Target, a putative zinc-binding protein from an uncultured *Methanospirillum* species (possibly one domain of it): MMAEQPLCSCAGGDASRIIFPCGGQANTGQISNRVAIQLEEEGYGKFSCTTLLISSEDLVKKAASMDAVIAIDGCDKACARKIAEMVGVPVYQHIMIPDLGVEKKTGDRSFTQEEVESIASAAWKGERILSASQKGSTCSFQGCRCTRE
Binder, the 124-residue nanobody (VHH) used as the starting point: QVQLVESGGGLVQPGGSLRLSCAASGFTFKINMMAWFRQAPGKEREGVSWLPGKSGRTTYVDSVKDRFTISRHNANNTVYLQMNMLKPEDTAIYYCAAEAYPDGEGYGRFTAYWGQGTQVTVSS

Here is the predicted structure of the unmutated complex.
């Protein structure tokens, strides 16, 4: 039995976050996968396969029903975001790793845990939430509807 | 009955320190993440610090980094925010927040809980 009537509480309300990394060849693409794994382990959201959005209508429906879809991209091609949008899944938070200070290194896959952690922290802080998704709702870490009402 | 109760707020001089506490009670399930948020007059609520239970890795908004420390005492389900070198711009209502996956909830779905807030005023 959940507590009744805390101030601006979402008691009994659910929220959800799903994470689609680009997984590209360069360091920042590899970081995108490691960040998605770390965020799932920390309870931020479910790590999911970005390319499966092309071939699984069930995943598309699941992702479209989520309160927050997070796309993590390693370069300005923004493949993870574009794949989600192409199949009708709106992106709530779009992390572009180079924009957060981790330089893309063509032909180099090496990266540090500190780099992974800096990007994971940006996600928790709610950085790069897209302005269109902010208009009608806020899906920061809380995801609850009471802050909208 | 699930509750988060903040305490430790007050009036403090610039440069001073406060320690906020958030006691979690009534939980029959594990709390996955605890965090502090704040809301200054006329501003939107903003995150201050996050502490996921599994990793223990702390995250801070840049404006409080190196001045604030989040910590947790699992034995009594209490999270703390040690606030040092306080500035007038830290004046706000501070809210404790928690995310949890109650029994029977679907994977990837969480319920968010909020405290009622405690006022911190930094003023000469």
């Amino acid at each position: 039995m959940m507590a009744e009537q805390p101030l601006c509480s979402c008691a009994g309300g659910d929220a959800s976050r799903i994470i689609f990394p680009c997984g590209g060849q360069a360091n920042t693409g590899q970081i995108s996968n490691r960040v998605a794994i770390q965020l799932e382990e920390e309870g931020y959201g479910k790590f999911s396969c970005t390319t499966l959005l092309i071939s699984s209508e069930d995943l598309v429906k699941k992702a479209a029903s989520m309160d927050a879809v997070i796309a993590i991209d390693g370069c300005d091609k923004a493949c993870a975001r574009k794949i989600a949008e192409m199949v009708g899944v709106p992106v709530y938070q779009h992390i572009m790793i180079p924009d957060l200070g981790v330089e893309k290194k063509t032909g180099d896959r090496s990266f540090t845990q500190e780099e992974v952690e800096s990007i994971a922290s940006a996600a928790w802080k709610g950085e790069r939430i897209l302005s269109a998704s902010q208009k009608g709702s806020t899906c920061s870490f809380q995801g609850c509807r009471c802050t909208r009402e | 009955q699930v509750q988060l109760v903040e305490s430790g707020g007050g009036l403090v001089q610039p440069g001073g320190s406060l320690r906020l506490s958030c006691a979690a009670s009534g939980f029959t399930f594990k709390i996955n993440m605890m965090a502090w948020f704040r809301q200054a007059p006329g501003k939107e609520r903003e995150g201050v610090s996050w502490l996921p239970g599994k990793s223990g890795r702390t995250t801070y908004v840049d404006s409080v980094k190196d001045r604030f420390t989040i910590s947790r005492h699992n034995a009594n389900n209490t999270v703390y925010l040690q606030m040092n070198m306080l500035k007038p711009e830290d004046t706000a209502i501070y809210y404790c927040a928690a995310e949890a996956y109650p029994d029977g909830e679907g994977y990837g779905r969480f319920t968010a809980y909020w405290g009622q807030g405690t006022q911190v005023t930094v003023s000469s």

Structures and binding outcomes on this page were all calculated; none was measured. Numbering is sequential along each chain, not an antibody scheme.

The site on the target combined a greasy patch with many charges. W124, on a helix, and F141, in a loop, supplied the aromatic surface. Around them lay the acids D14, E42 and E117 and the bases R17, K62 and K125. In the starting model, the binder's M33, A35, F37 and W50 covered the aromatic patch. Its R57 paired with the target's E42, and its E99 with the target's R17. The third loop (CDR3) ran beside the target strand A15 to R17, where the binder's F110 made a backbone-to-backbone hydrogen bond with A15.

## Design 1: positions 32 and 50

The changes were N to T at position 32 and W to V at position 50. N32, in CDR1, only grazed the target's E42 and G43. W50, in CDR2, packed against the target's W124 and K125, and its side chain hydrogen-bonded to the backbone of W124.

The sequence containing both changes was predicted to bind the target much more loosely, so the working design stayed as it was. The model gave no reliable pose, so new contacts could not be read. One likely factor is that valine is smaller than tryptophan and cannot hydrogen-bond through its side chain.

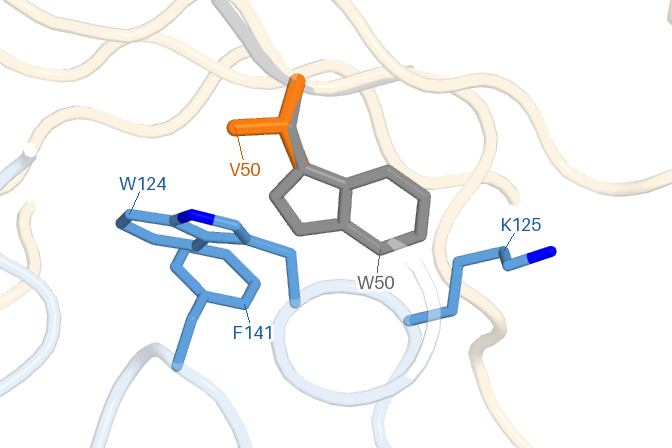
W to V at position 50, laid onto the earlier design's pose, with target residues W124, K125 and F141; old side chain gray, new one orange, target blue. Each close-up shows one of several predicted models, with close polar atoms joined by dashes; some don't hold up in repeat predictions, and the text doesn't count them.

## Design 2: positions 57 and 111

The changes were R to V at position 57 and T to P at position 111. R57, in CDR2, formed a salt bridge with the target's E42, packed on E117, and hydrogen-bonded to S121 and the backbone of E117. T111, in CDR3, hydrogen-bonded to the target's D14 and the backbone of G13.

Swapped into the working design, the pair was predicted to impair binding severely, and neither change was kept. The complex could not be placed with confidence. Valine has no charge to offer E42, which probably contributed, though the proline was not tested apart from it.

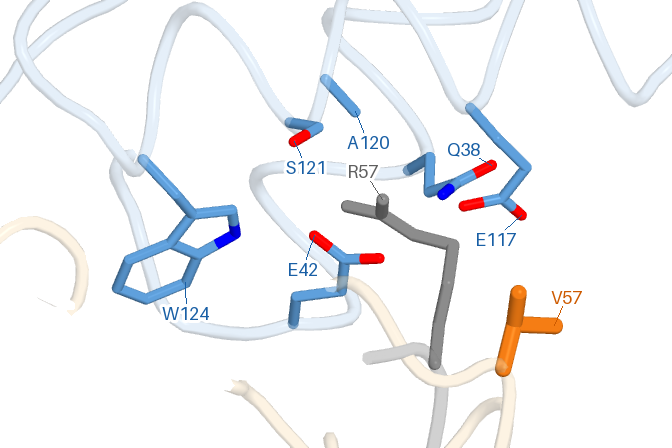
R to V at position 57, with target residues Q38, E42, E117, A120, S121 and W124.

## Design 3: positions 57 and 110

The changes were R to N at position 57 and F to V at position 110. R57 still held the contacts described above. F110, in CDR3, packed on the target's A15 and R17 besides its backbone bond with A15.

Probably, these changes left the binder holding the target far less tightly, according to the prediction; the working design was unchanged. No trustworthy pose emerged. Asparagine is polar but uncharged, so it could not replace arginine's salt bridge, a plausible part of the loss.

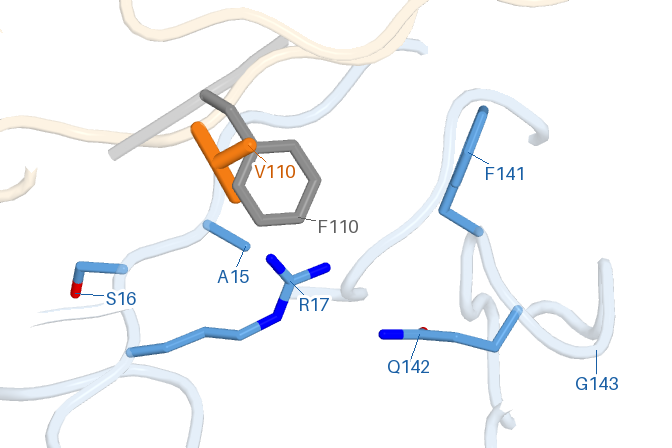
F to V at position 110, with target residues A15, S16, R17, F141, Q142 and G143.

## Design 4: positions 105 and 106

The changes were E to G at position 105 and G to D at position 106, neighbors in CDR3. Neither original residue had a steady contact with the target.

The sequence containing both changes was predicted to bind the target more tightly. It became the working design, carrying G105 and D106 forward. D106 now formed a salt bridge with the target's K62, while G105 touched nothing steadily. Nearby, the binder's G108 and A112 gained backbone-to-backbone hydrogen bonds with the target's R17 and G13. The new pairing of opposite charges may have helped, but the two changes were not separated.

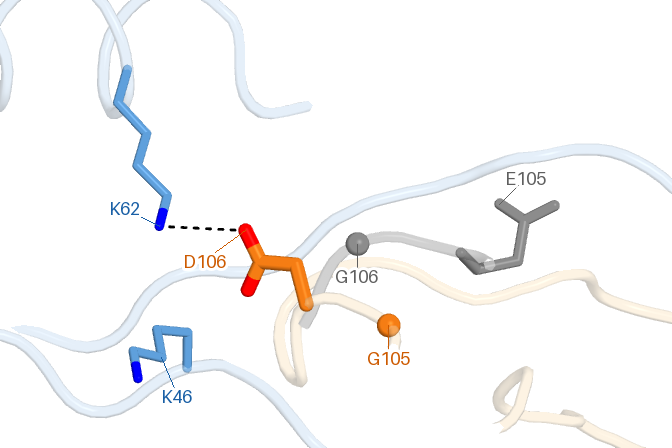
G to D at position 106 and E to G at position 105, with the old binder laid onto the new pose and target residues K46 and K62.

## Design 5: positions 50 and 54

The changes were W to I at position 50 and K to D at position 54. W50 kept its packing on the target's W124 and K125 and its bond to the backbone of W124. K54, in CDR2, made slight contact with the target's E41.

Swapped into the working design, this pair was predicted to impair binding greatly, and it was dropped. Its pose was too uncertain to interpret. Isoleucine is greasy but not aromatic and cannot form tryptophan's hydrogen bond, which may explain some of the loss.

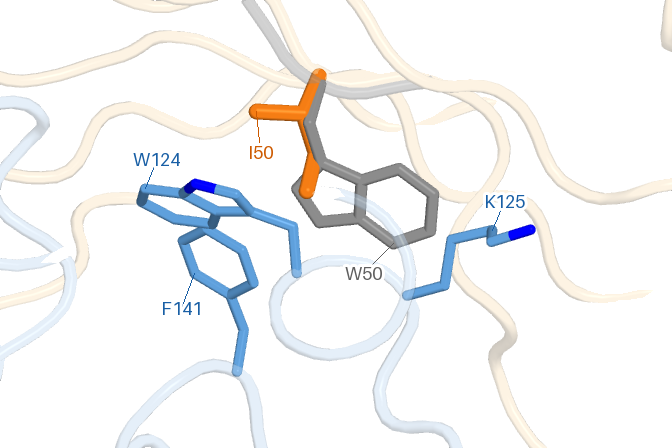
W to I at position 50, laid onto the earlier design's pose, with target residues W124, K125 and F141.

## Design 6: positions 35 and 54

The changes were A to G at position 35 and K to S at position 54. A35, in CDR1, packed on the target's F141; K54 still only brushed E41.

Probably, the two changes left the binder holding the target far less tightly, as modelled, and the working design stood. There was no dependable pose. Glycine has no side chain to lay against F141, but so small a difference hardly accounts for so large a predicted loss.

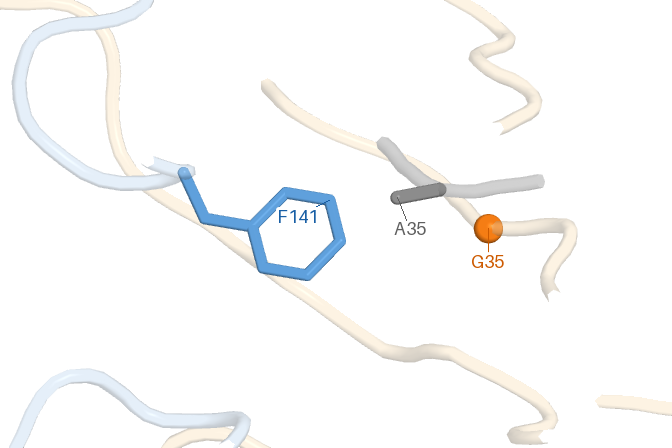
A to G at position 35, with target residue F141.

## Design 7: positions 55 and 110

The changes were S to N at position 55 and F to L at position 110. S55, in CDR2, packed on and hydrogen-bonded to the target's E42. F110 packed on A15, S16 and R17 and kept its backbone bond with A15.

The sequence containing both changes was predicted to bind the target much more loosely, and it was not adopted. The model could not settle on a pose. Leucine is greasy but lacks phenylalanine's flat aromatic ring, a possible reason.

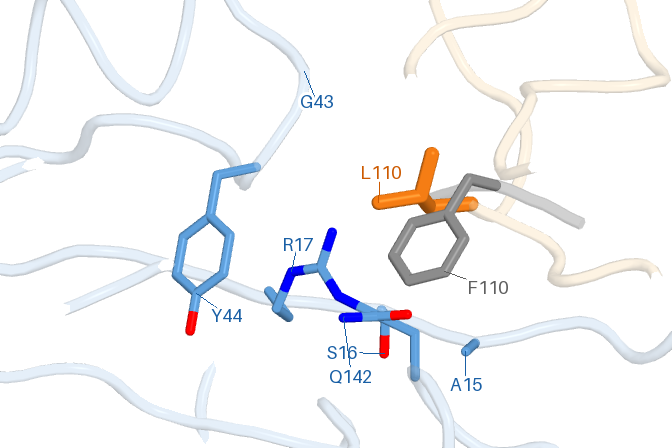
F to L at position 110, laid onto the earlier design's pose, with target residues A15, S16, R17, G43, Y44 and Q142.

## Design 8: positions 57 and 110

The changes were R to L at position 57 and, again, F to L at position 110. R57 was still bridging to the target's E42 and bonding to E117 and S121; F110 still lay against the A15 to R17 strand.

Swapped into the working design, the pair was predicted to impair binding severely, so both positions kept their residues. Again the pose was unreliable. Leucine has length but no charge for E42, which likely mattered, although F110L was present too.

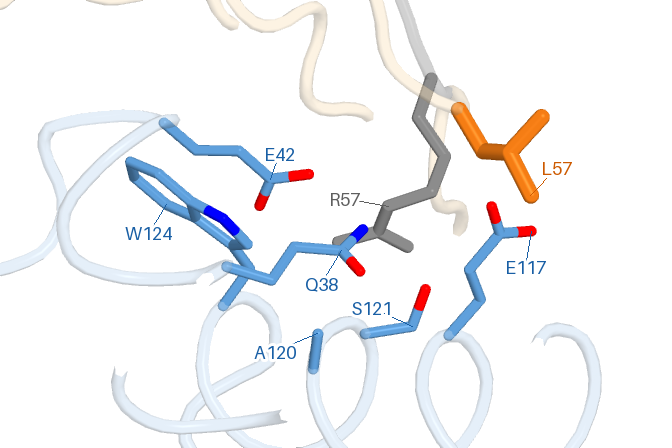
R to L at position 57, laid onto the earlier design's pose, with target residues Q38, E42, E117, A120, S121 and W124.

## Design 9: positions 108 and 109

The changes were G to A at position 108 and R to F at position 109, both in CDR3. G108 shared a backbone-to-backbone hydrogen bond with the target's R17. R109 packed on S16 and hydrogen-bonded to S65.

Probably, the changes left the binder holding the target far less tightly, by prediction, and they were set aside. Here the contacts could be read: A108 packed on the target's G45 without the bond to R17, and F109 packed on S16 without the bond to S65. Phenylalanine's side chain cannot hydrogen-bond as arginine's can, which may be part of the reason.

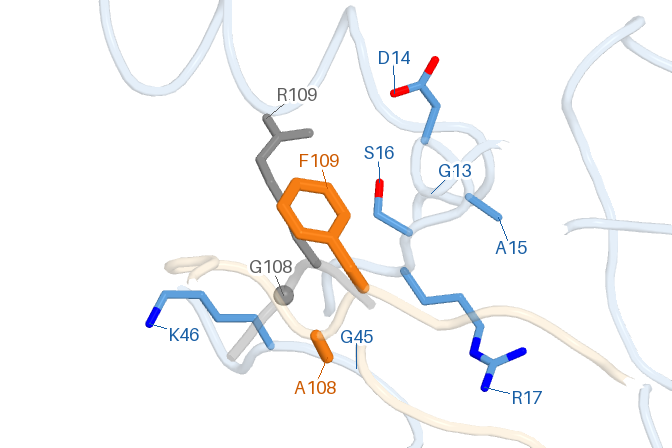
G to A at position 108 and R to F at position 109, with target residues G13, D14, A15, S16, R17, G45 and K46.

## Design 10: positions 108 and 111

The changes were G to I at position 108 and T to K at position 111. G108 had its backbone bond with the target's R17; T111 packed on G13 and hydrogen-bonded to D14.

The sequence containing both changes was predicted to bind the target more tightly. It became the working design, adding I108 and K111 to G105 and D106. K111 packed on the target's D14 and formed a salt bridge with it, while I108 lightly touched several residues, including K62 and M66. The binder's D62 lost its salt bridge with K125, and A112 its backbone bond with G13. Lysine's charge opposite D14 is a reasonable explanation, but I108 may have contributed.

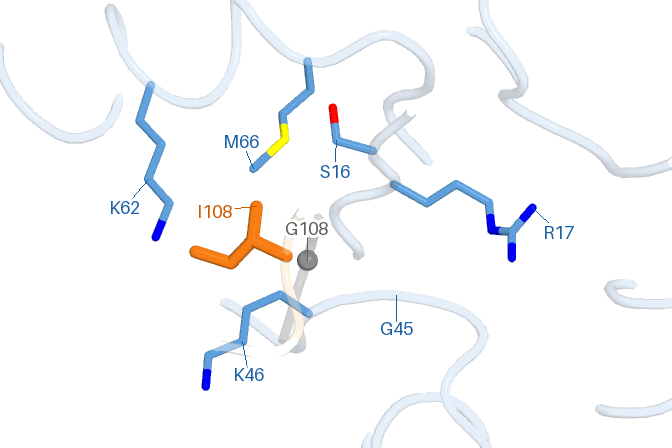
G to I at position 108, with target residues S16, R17, G45, K46, K62 and M66.

## Design 11: positions 35 and 109

The changes were A to Y at position 35 and R to N at position 109. A35 packed on the target's F141, and R109 on D14.

Swapped into the working design, the pair was predicted to impair binding greatly, and it was not kept. No pose could be trusted. Tyrosine is far bulkier than alanine and may not have fitted against F141, though the loss of R109's charge could also have counted.

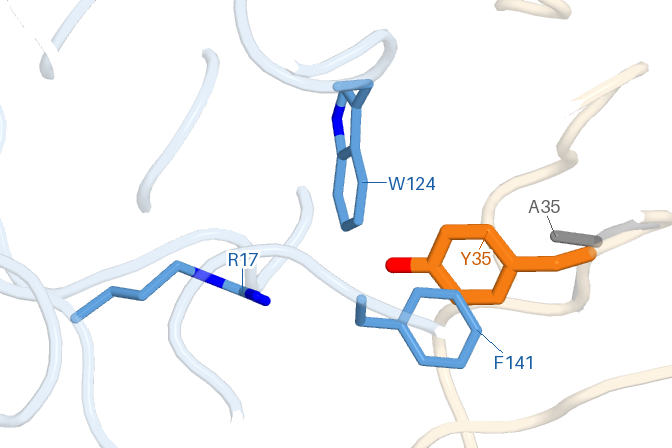
A to Y at position 35, laid onto the earlier design's pose, with target residues R17, W124 and F141.

## Design 12: positions 32 and 54

The changes were N to E at position 32 and K to L at position 54. N32's side chain now hydrogen-bonded to the backbone of the target's E42, and K54 touched E41 faintly.

Probably, the changes left the binder holding the target far less tightly, on the computed evidence, and the working design remained. The pose was not dependable. Glutamate would bring a negative charge close to the target's acidic E41 and E42, so repulsion is a likely contributor.

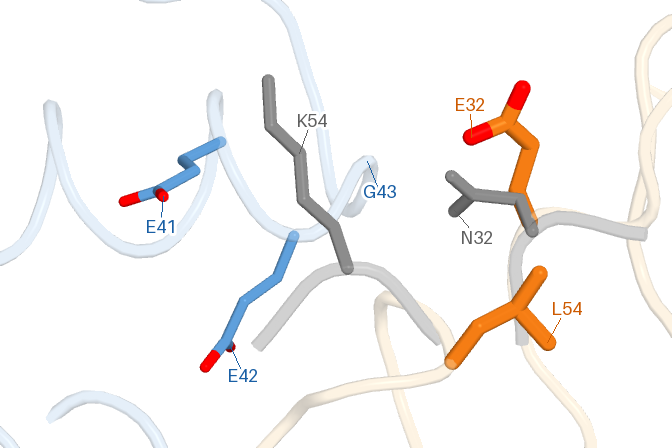
N to E at position 32 and K to L at position 54, laid onto the earlier design's pose, with target residues E41, E42 and G43.

## Design 13: positions 32 and 110

The changes were N to A at position 32 and F to A at position 110. N32 bonded to the backbone of the target's E42; F110 packed on A15, S16 and R17 and shared its backbone bond with A15.

The sequence containing both changes was predicted to bind the target more loosely, and it was not carried forward. The pose shifted. A32 had no steady contact, and A110 kept only the backbone bond. The binder's W50 and E99 gained hydrogen bonds to the backbone of F141, and M33 packed on G43, yet these did not make up the difference. Alanine's small side chain probably left too little packing at position 110.

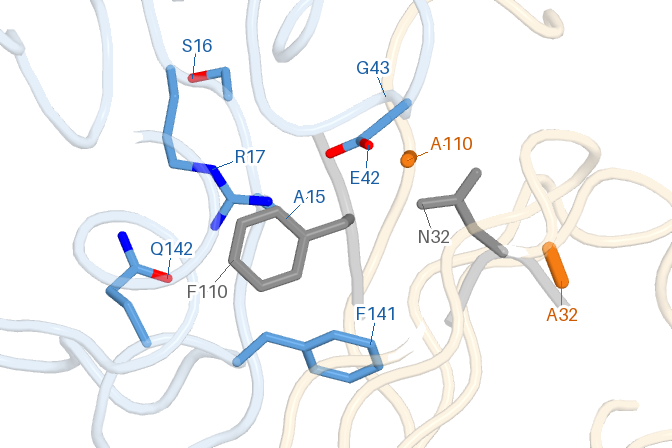
F to A at position 110 and N to A at position 32, with target residues A15, S16, R17, E42, G43, F141 and Q142.

## Design 14: positions 33 and 52

The changes were M to A at position 33 and P to I at position 52. M33, in CDR1, packed on the target's W124 and F141; P52, in CDR2, packed on E42 and W124.

Swapped into the working design, the pair was predicted to boost binding. It became the working design, with A33 and I52 added to the four earlier changes. Both new residues packed on the same target residues as before, so their own contacts do not explain the gain. The pose shifted, however: R109 formed a salt bridge with D14, E99 bonded to the backbone of F141, and Y60's backbone bonded to K125. W50 lost its packing on W124, and S55 its contacts with E42.

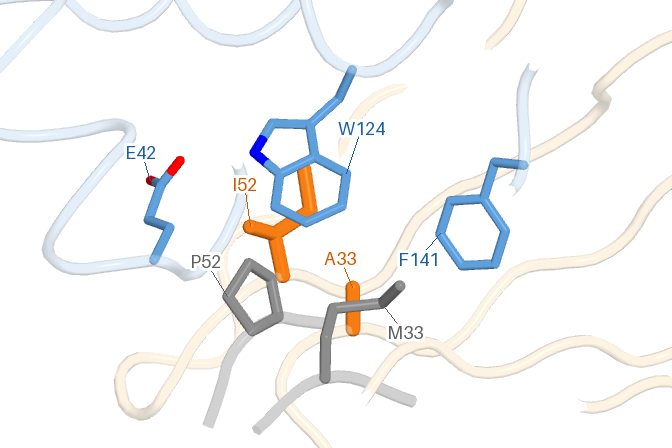
M to A at position 33 and P to I at position 52, with target residues E42, W124 and F141.

## Design 15: positions 34 and 111

The changes were M to F at position 34 and K to Y at position 111. M34, in CDR1, barely reached the target's F141. K111 packed on D14, and its side chain hydrogen-bonded to the backbone of G12.

Probably, the changes left the binder holding the target less tightly, in the model's estimate, and neither was adopted. The binder sat differently: F34 had no steady contact, and Y111 bonded to the backbone of W124. Tyrosine lacks the positive charge that suits D14, which may have contributed.

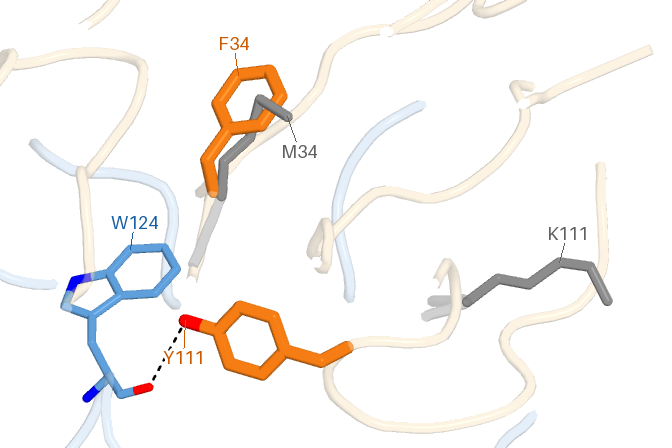
K to Y at position 111 and M to F at position 34, with the old binder laid onto the new pose and target residue W124.

## Final design

Design 14 was the overall best, predicted to bind far more tightly than the start. It carried A33, I52, G105, D106, I108 and K111: QVQLVESGGGLVQPGGSLRLSCAASGFTFKINAMAWFRQAPGKEREGVSWLIGKSGRTTYVDSVKDRFTISRHNANNTVYLQMNMLKPEDTAIYYCAAEAYPDGGDYIRFKAYWGQGTQVTVSS

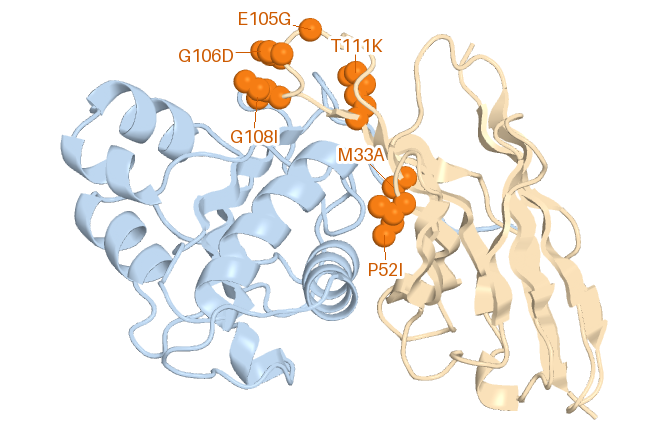
The whole final complex, target pale blue and binder pale orange, with side chains that differ from the start as orange spheres.

## What this target wants from a binder

The predictions favor keeping an aromatic core. W50 should stay a tryptophan: valine and isoleucine both came with large predicted losses. At 110, phenylalanine suits the A15 to R17 strand, and valine, leucine and alanine all did worse. Position 35, against F141, favors small alanine over glycine or bulky tyrosine. Alanine at 33 and isoleucine at 52 are good partners for W124, though they were tested only together.

Charge should answer charge. R57 belongs opposite E42; valine, asparagine and leucine all failed to replace it in the predictions. R109 is best left as arginine, since it paired with D14 and D67 in the final model, and both asparagine and phenylalanine fared badly. Lysine at 111 suits the D14 side of the site better than tyrosine appeared to, and proline there is best avoided. N32 is also worth keeping, as threonine, glutamate and alanine all accompanied losses.

Some lessons are less certain. D106 arrived with a predicted gain, but its salt bridge with K62 was absent from the final interface. I108 packed on M66 there, yet was never separated from K111. K54 had only faint contact, so the losses seen with its replacements may belong to their partners. Every design changed two positions at once, so each of these preferences is best confirmed with single changes.